Target, E9imm peptide: MNKGSEELDEKKLLKLILEIQELQDFGEDFEHKLILFENSVPYPNAKELFFADYGAEYIVKRAINHKNIKLGELNKEELVTLVQKLMDTEGEEWEQAIWLDMVESSVIDPKIGDYIFWGDDELTAREIIDKALAYKPLKL

Starting binder, a nanobody (VHH): EVQLVESGGGVVQPGGSLRLSCVASRITLSGHKIAWYRQTPGNQRDWLATILGEYLKYYADSVKGRFTVSRDNAKNTVYLQMNSLRPEDTALYYCRDITGGYWGQGTLVTVSS

Modelled complex:
């Protein structure tokens, strides 16, 4: 993407993804268009979304709304809120994916998803976050 | 009256594949958080996989890359595709509708030569 380039809007990105899917279906070259998509969205390595066999609207929604959260950027209360939303199955599926990405990027404990999706009704969102934040990786 | 019924279990050789089904009656699974678990005698129940909607899926490390969870809302059914099976995968497998609060009764998978 060149300096000063304008970001494609959601409608144009949806059209682009649909065009790429059509080219793929006919066995035609789509590499240039896929690179354009990757360069137009905040989602890192966005071609992974395209090849994950998702619907076009879901791909675009995840790709344009992705939050590149760095470790330490979200405070504990923000993390608890996100985990609670995931446990309560709030929002659209693409929103849930965004919130899960944010939570996973905010902790080093690789088991945070296990705690959320385990289905253990005895753990609250706060207890899950407390557990994840207490994680100490073995030697580097 | 609500029932979750698992099927598709059986005996398979190491490296083989099985597909488990979880069919619901008297409750609609669409939009529900559904998970798969397994249990061996004398051990704690192990979580394996959860599906939240059509696309968002999460897996325990022990099965990631080998197992795939999916759903067919028209058939009110959730599946667990199990590939590259190992003897340690031998267990009673059951599904749970986490949202609805219901458990299936389980289907036995045996992986042995």
């Amino acid at each position: 993407m060149n300096k000063g380039s304008e970001e494609l809007d959601e409608k144009k990105l949806l059209k682009l993804i649909l065009e790429i899917q059509e080219l793929q279906d006919f066995g035609e070259d789509f590499e240039h268009k896929l690179i354009l998509f990757e360069n137009s969205v905040p989602y890192p390595n966005a071609k992974e979304l395209f090849f994950a066999d998702y619907g076009a609207e879901y791909i675009v929604k995840r790709a344009i709304n992705h939050k590149n959260i760095k470790l330490g950027e979200l405070n504990k209360e923000e993390l608890v809120t996100l985990v609670q939303k995931l446990m309560d199955t709030e929002g659209e599926e693409w929103e849930q994916a965004i919130w899960l990405d944010m939570v996973e990027s905010s902790v080093i404990d690789p088991k945070i998803g296990d705690y959320i999706f385990w289905g253990d009704d005895e753990l609250t969102a706060r207890e899950i976050i407390d557990k994840a934040l207490a994680y100490k990786p073995l030697k580097l | 009256e609500v029932q979750l019924v698992e099927s598709g279990g059986g005996v398979v050789q190491p490296g083989g594949s099985l597909r488990l089904s979880c069919v619901a009656s008297r409750i609609t699974l669409s939009g529900h958080k559904i998970a798969w678990y397994r249990q061996t005698p004398g051990n704690q129940r192990d979580w394996l996989a959860t599906i939240l909607g059509e696309y968002l899926k999460y897996y325990a490390d022990s099965v990631k890359g080998r197992f795939t969870v999916s759903r067919d809302n028209a058939k009110n059914t959730v599946y667990l595709q199990m590939n590259s099976l190992r003897p340690e995968d031998t267990a009673l497998y059951y599904c749970r509708d986490i949202t609805g609060g219901y458990w299936g009764q389980g289907t036995l998978v045996t992986v042995s030569s």

The site comprised helical target residues Y58, L86, E93, Q96, A97, L100, G113, D114 and F117, together with loop residues D53–G55, T89, G91, E92, P110 and W118–D120. Numbering is sequential along each chain and follows no antibody scheme. All structures and binding outcomes were computed predictions, with no experimental support. Each round modified the best design so far, termed the template.

## Round 1: Y55H

Binder Y55, in CDR2, lay against target Y54, Y58 and E93 and hydrogen-bonded to the target G55 backbone. Y55H was predicted to make the binder much looser than the template. No reliable pose emerged, perhaps because the smaller, more polar ring covered this aromatic patch poorly.

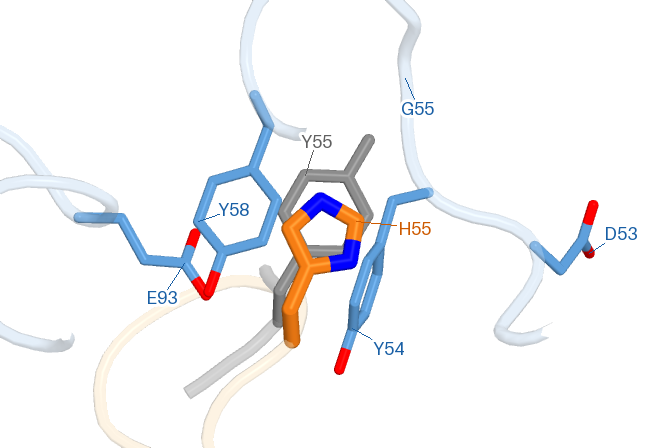
Y55H near target Y54, Y58 and E93, with the old side chain gray, the new one orange and target residues blue. Throughout, dashed lines are the polar contacts of just the one model drawn; the description keeps to bonds found in a majority of the models.

## Round 2: L52T

In CDR2, binder L52 rested on target F117. The predicted outcome of L52T was a large loss of binding. The variant could not be placed confidently, suggesting that short, polar threonine did not replace leucine's nonpolar bulk.

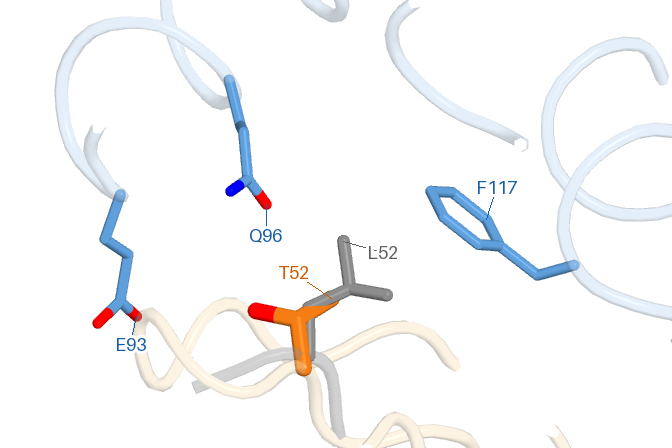
L52T laid onto the earlier design's pose, with target E93, Q96 and F117.

## Round 3: Y55P

Binder Y55 also used its backbone to hydrogen-bond to target E93. With Y55P, predicted affinity fell sharply. The binding mode was uncertain. Proline lacks both an aromatic ring and a backbone NH, and either absence could have mattered.

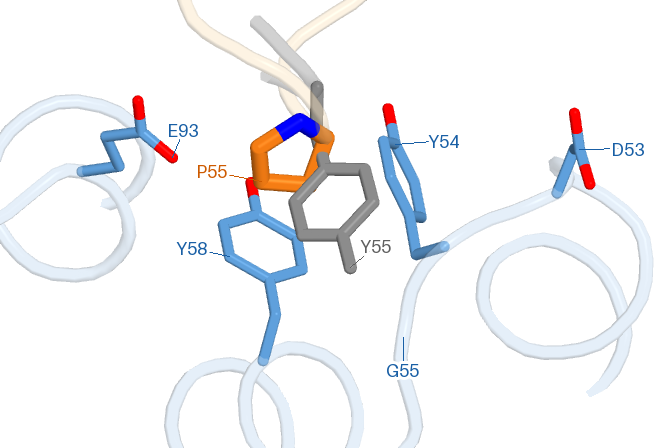
Y55P beside target Y54, G55, Y58 and E93.

## Round 4: Y55S

Y55S replaced the binder ring lying against target Y54 and Y58 with a small hydroxyl-bearing side chain. Modelled binding was much weaker than in the template. No convincing complex formed, implying that a hydroxyl without the ring's reach and surface was insufficient.

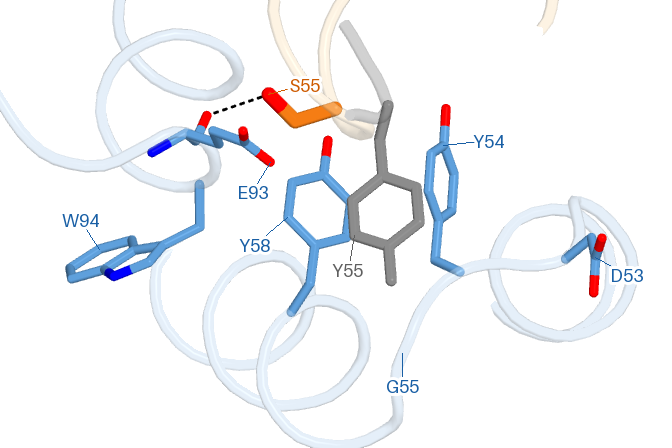
Y55S beside target Y54, Y58, E93 and W94.

## Round 5: K33L and R96K

Binder K33, in CDR1, hydrogen-bonded to the target M87 backbone. Binder R96, in CDR3, bonded to the target G119 backbone and formed a salt bridge with target D121. Together, K33L and R96K were predicted to make a tighter binder, which became the template.

L33 packed against target T89 and F117, while K96 kept the backbone bond without the salt bridge. Binder L52 shifted from target F117 to Q96. The new nonpolar packing may have helped, but the two substitutions were not separated.

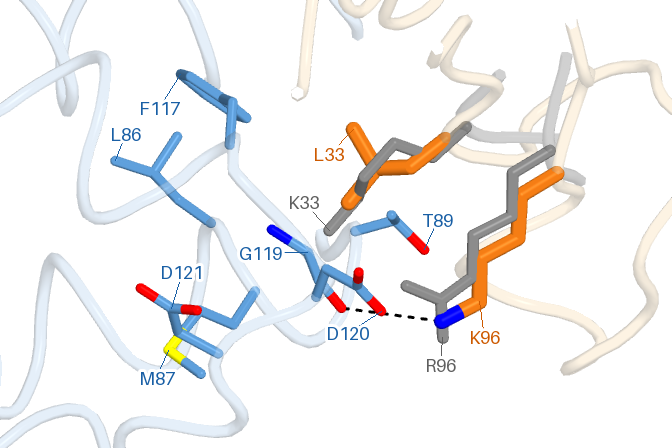
K33L and R96K with target M87, T89, F117, G119 and D121.

## Round 6: G53S and Y58V

In CDR2, binder G53 grazed target E93, while binder Y58 contacted target L100, G113 and F117 and hydrogen-bonded to E104. The computed outcome of G53S with Y58V was a large loss of binding. No dependable pose remained. Serine may have strained a turn requiring glycine, or valine may have fitted poorly.

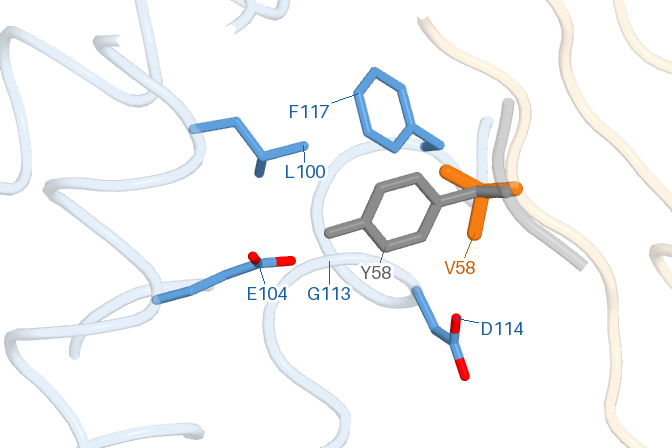
Binder Y58V with target L100, E104, G113 and F117.

## Round 7: L33I

Binder L33, which lay against target T89 and F117, was changed to its isomer isoleucine. Predicted affinity fell steeply. I33 retained both partners and binder L52 regained target F117, so the contacts did not explain the loss. Branching nearer the backbone may have been unfavorable.

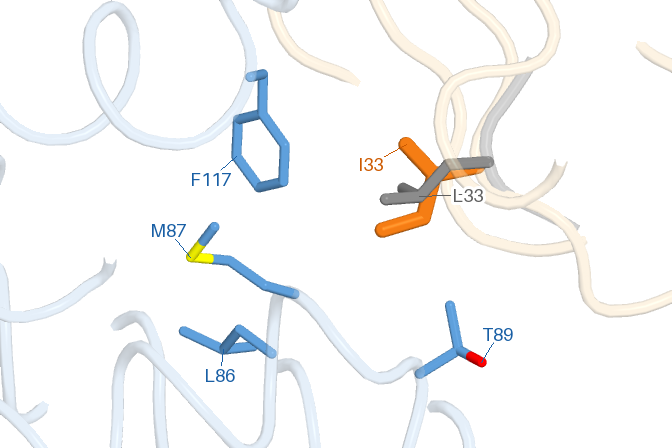
L33I among target L86, M87, T89 and F117.

## Round 8: L56N

Binder L56, in CDR2, packed along target E93, Q96 and A97. In the L56N variant, predicted binding was weaker than in the template. Asparagine added hydrogen bonds to target Y58 and the E93 backbone but lost the packing against Q96 and A97. Nonpolar coverage of this helix appeared more valuable than extra polar bonds.

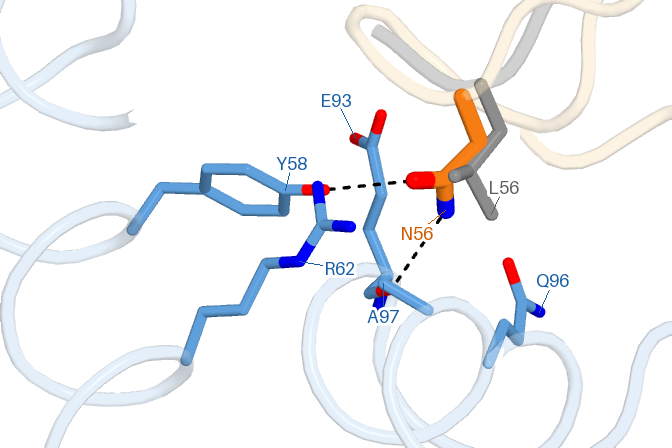
L56N with target Y58, E93, Q96 and A97.

## Round 9: L33R and G53P

Binder L33 contacted target T89 and F117, whereas binder G53 scarcely reached target E93. L33R with G53P was expected to make a far looser binder. Its placement was unresolved. A bulky charge near target F117 or a rigidified CDR2 turn could have been responsible.

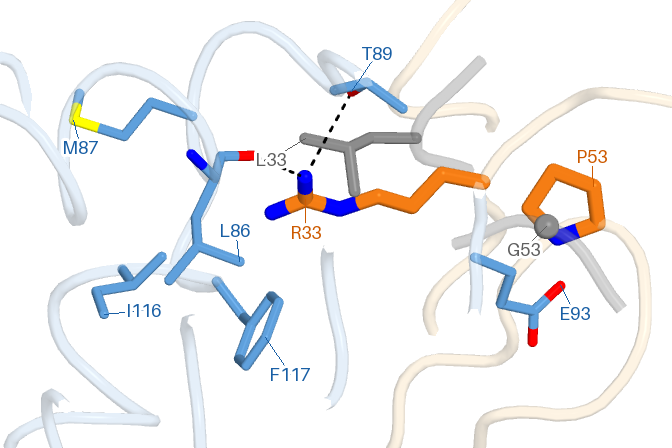
L33R and G53P with target T89, E93 and F117.

## Round 10: Y55L

Y55L put an aliphatic side chain where the binder's tyrosine met target Y54, Y58 and E93. The predicted outcome was a large loss of binding. No trustworthy pose was obtained, suggesting that hydrophobicity alone could not replace a broad, flat ring.

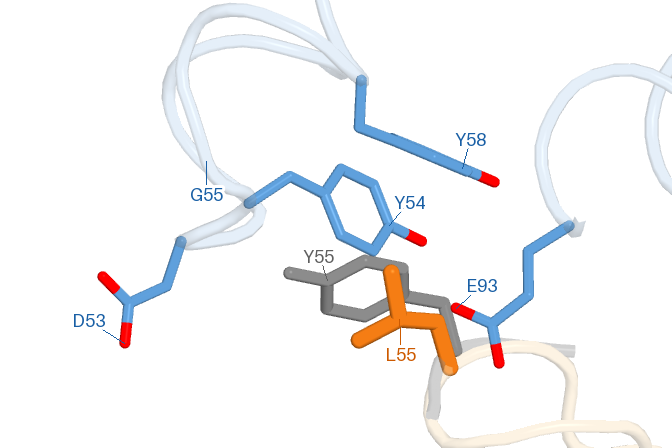
Y55L near target Y54, G55, Y58 and E93.

## Round 11: E54Q and Y55W

Binder E54 and Y55 both made backbone hydrogen bonds to target E93, and Y55 also met target Y54, G55 and Y58. With E54Q and Y55W, predicted affinity held steady, and the template was retained.

Both bonds to E93 persisted. W55 kept the aromatic contacts and packed against target G55 instead of hydrogen-bonding to it, suggesting that another large aromatic could serve here.

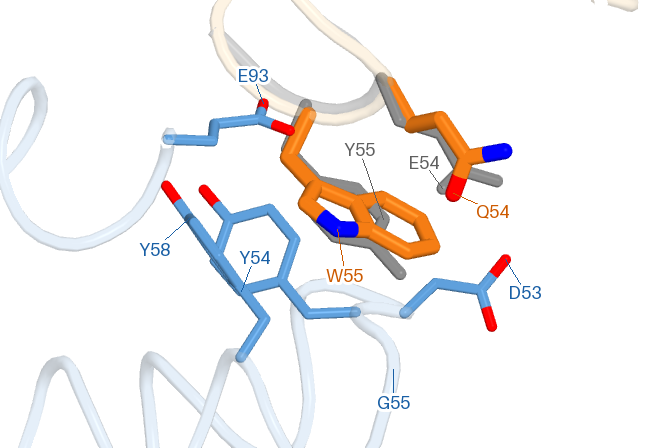
E54Q and Y55W with target Y54, G55, Y58 and E93.

## Round 12: T50I and G53R

Binder T50, in CDR2, contacted target F117 and hydrogen-bonded to its backbone, while binder G53 brushed target E93. In the variant with T50I and G53R, computed binding was far weaker than in the template. No clear binding mode emerged. Removal of the threonine hydroxyl and crowding at the glycine were both plausible causes.

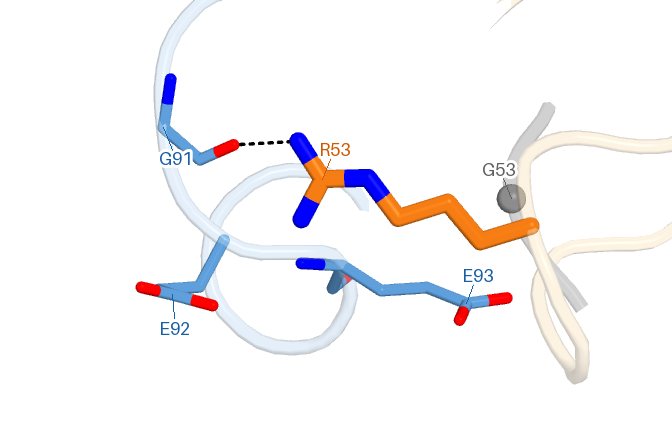
G53R beside target G91, E92 and E93.

## Round 13: T28D and L33K

In CDR1, binder T28 had no persistent target contact, while L33 met target T89 and F117. T28D with L33K was predicted to make a looser binder. D28 likewise made no lasting contact, K33 only skimmed the target, and binder L52 moved from target Q96 to F117. Reduced packing may have contributed, although an effect of D28 could not be excluded.

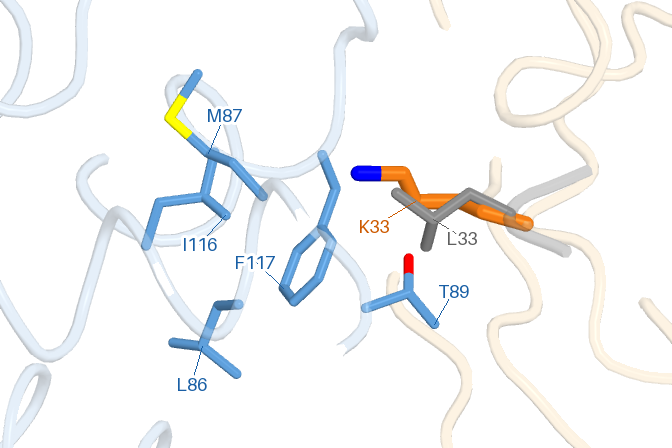
L33K with target L86, M87, T89 and F117.

## Round 14: Y55N

Y55N exchanged the binder ring adjoining target Y54, G55 and Y58 for a small amide. The modelled outcome was a large loss of binding.

N55 still touched both target tyrosines and added a hydrogen bond to target E93, but lost the bond to G55. Binder L56 also released E93, and binder K96 lost its bond to target G119. The large ring may therefore have helped seat other parts of the interface.

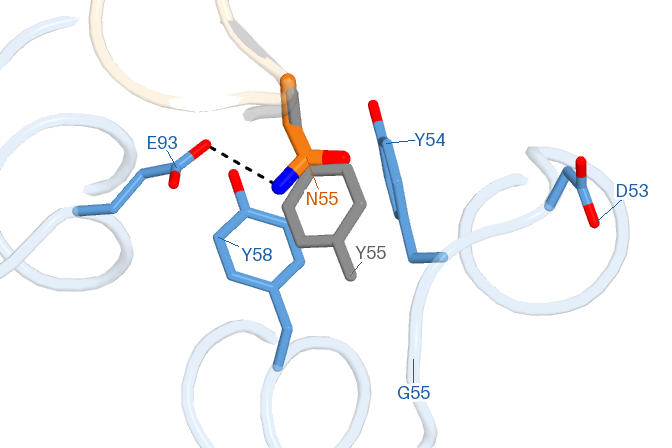
Y55N with target Y54, G55, Y58 and E93.

## Round 15: L56F

Binder L56, lying along target E93, Q96 and A97, was enlarged to phenylalanine. Predicted affinity rose, and L56F was carried forward.

F56 kept those contacts and reached target L100, probably covering the helix more fully. The binder framework also adjusted: Y37 moved its hydrogen bond from the backbone of target W118 to that of F117, and Q44 replaced W47 against target W118.

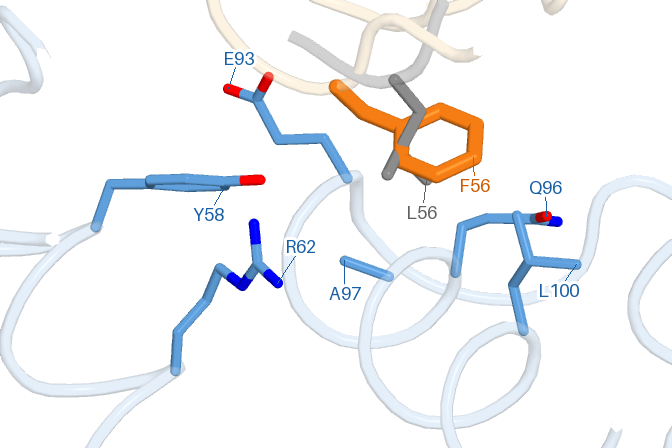
L56F with target E93, Q96, A97 and L100.

## Round 16: Y58P

Binder Y58 contacted target L100, E104, G113 and F117, with a hydrogen bond to E104. In the Y58P variant, predicted binding was stronger, and it became the template.

P58 retained only target L100 and F117. However, binder F56 now reached target F117, binder Y37 packed against target W118, and binder K96 regained its bond to the target G119 backbone. Compact proline may have let the surrounding residues settle closer.

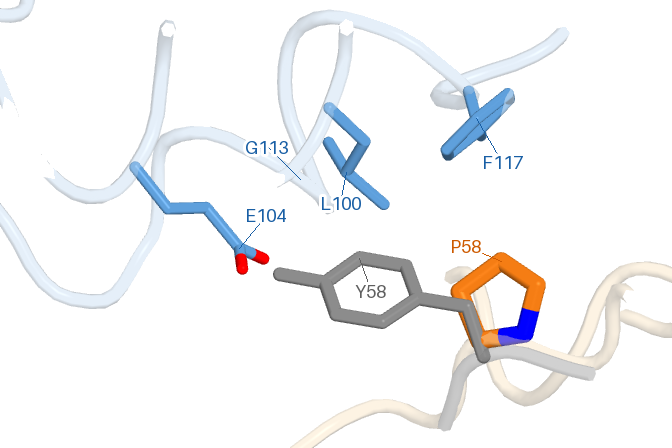
Binder Y58P with target L100, E104, G113 and F117.

## Round 17: L33K

Binder L33, still against target T89 and F117, was returned to lysine, this time alone. L33K was predicted to make the binder neither tighter nor looser, and leucine was kept.

K33 contacted target T89 but not F117, while binder L52 picked up F117 and binder F56 reached target L86. These gains may have offset the losses, so leucine seemed dispensable in this template.

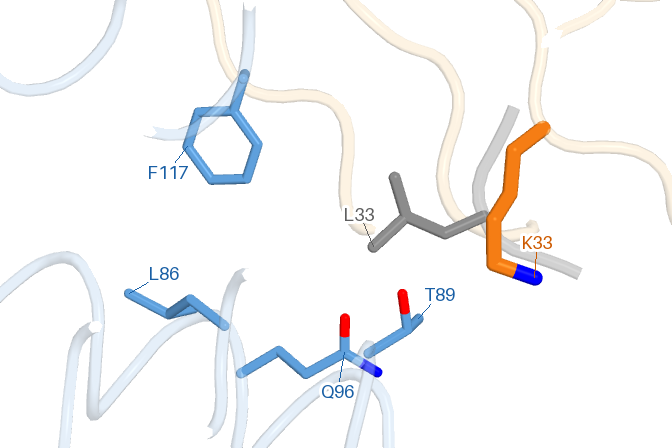
L33K with target L86, T89, Q96 and F117.

## Round 18: L52A

Binder L52 packed against target E93 and Q96. The predicted outcome of L52A was a loss of binding, and the template stood. Alanine hardly reached Q96, and binder L33 lost contact with target F117. Leucine's bulk probably both filled space and supported neighboring packing.

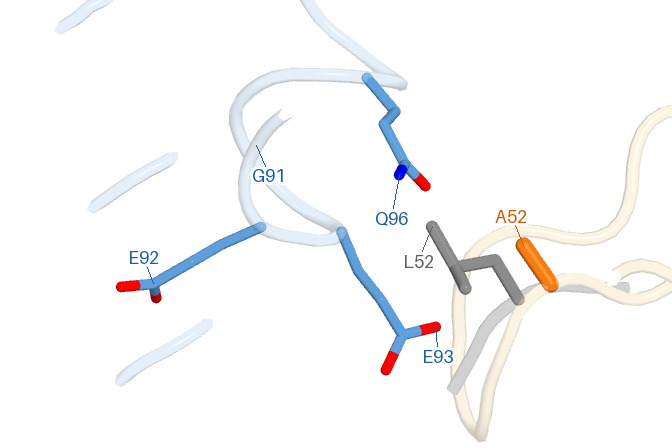
L52A near target G91, E92, E93 and Q96.

## Final design and target preferences

The best design carried K33L, L56F, Y58P and R96K. Its interface was modelled with confidence, and its predicted binding was far stronger than that of the starting nanobody.

Final sequence: EVQLVESGGGVVQPGGSLRLSCVASRITLSGHLIAWYRQTPGNQRDWLATILGEYFKPYADSVKGRFTVSRDNAKNTVYLQMNSLRPEDTALYYCKDITGGYWGQGTLVTVSS

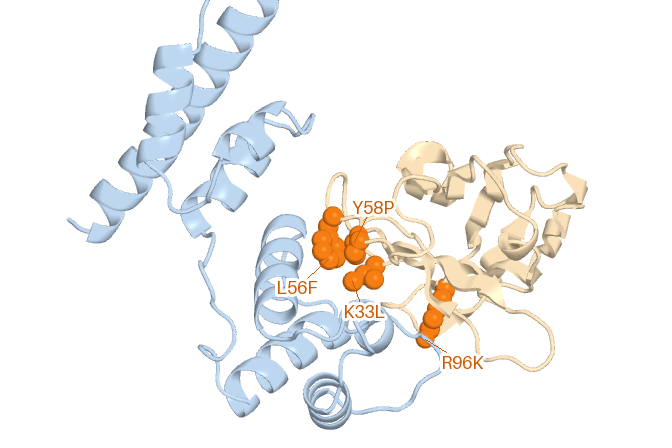
The final complex, with the target pale blue, the binder pale orange and side chains differing from the start as orange spheres.

The predictions favored an interface centered on CDR2. Binder position 55 needed a large aromatic against target Y54 and Y58: tyrosine served, as did tryptophan alongside E54Q. Phenylalanine was preferred at binder 56, spanning target E93, Q96, A97, L100 and F117, with leucine at binder 52 and, in the presence of F56, proline at 58. The backbone of binder residues 54–56 held target E93.

Around this core, binder L33, W47 and T50 surrounded target F117, although lysine was tolerated at 33 in the final template. Binder Y37, Q44, K96 and W103 engaged target W118 or G119, and binder R45 formed a salt bridge with target D120.

On the binder, the predictions disfavored smaller or nonaromatic residues at 55, short side chains at 52, asparagine at 56 and isoleucine at 33. Retaining G53 also appeared prudent, although every replacement there came with a second substitution.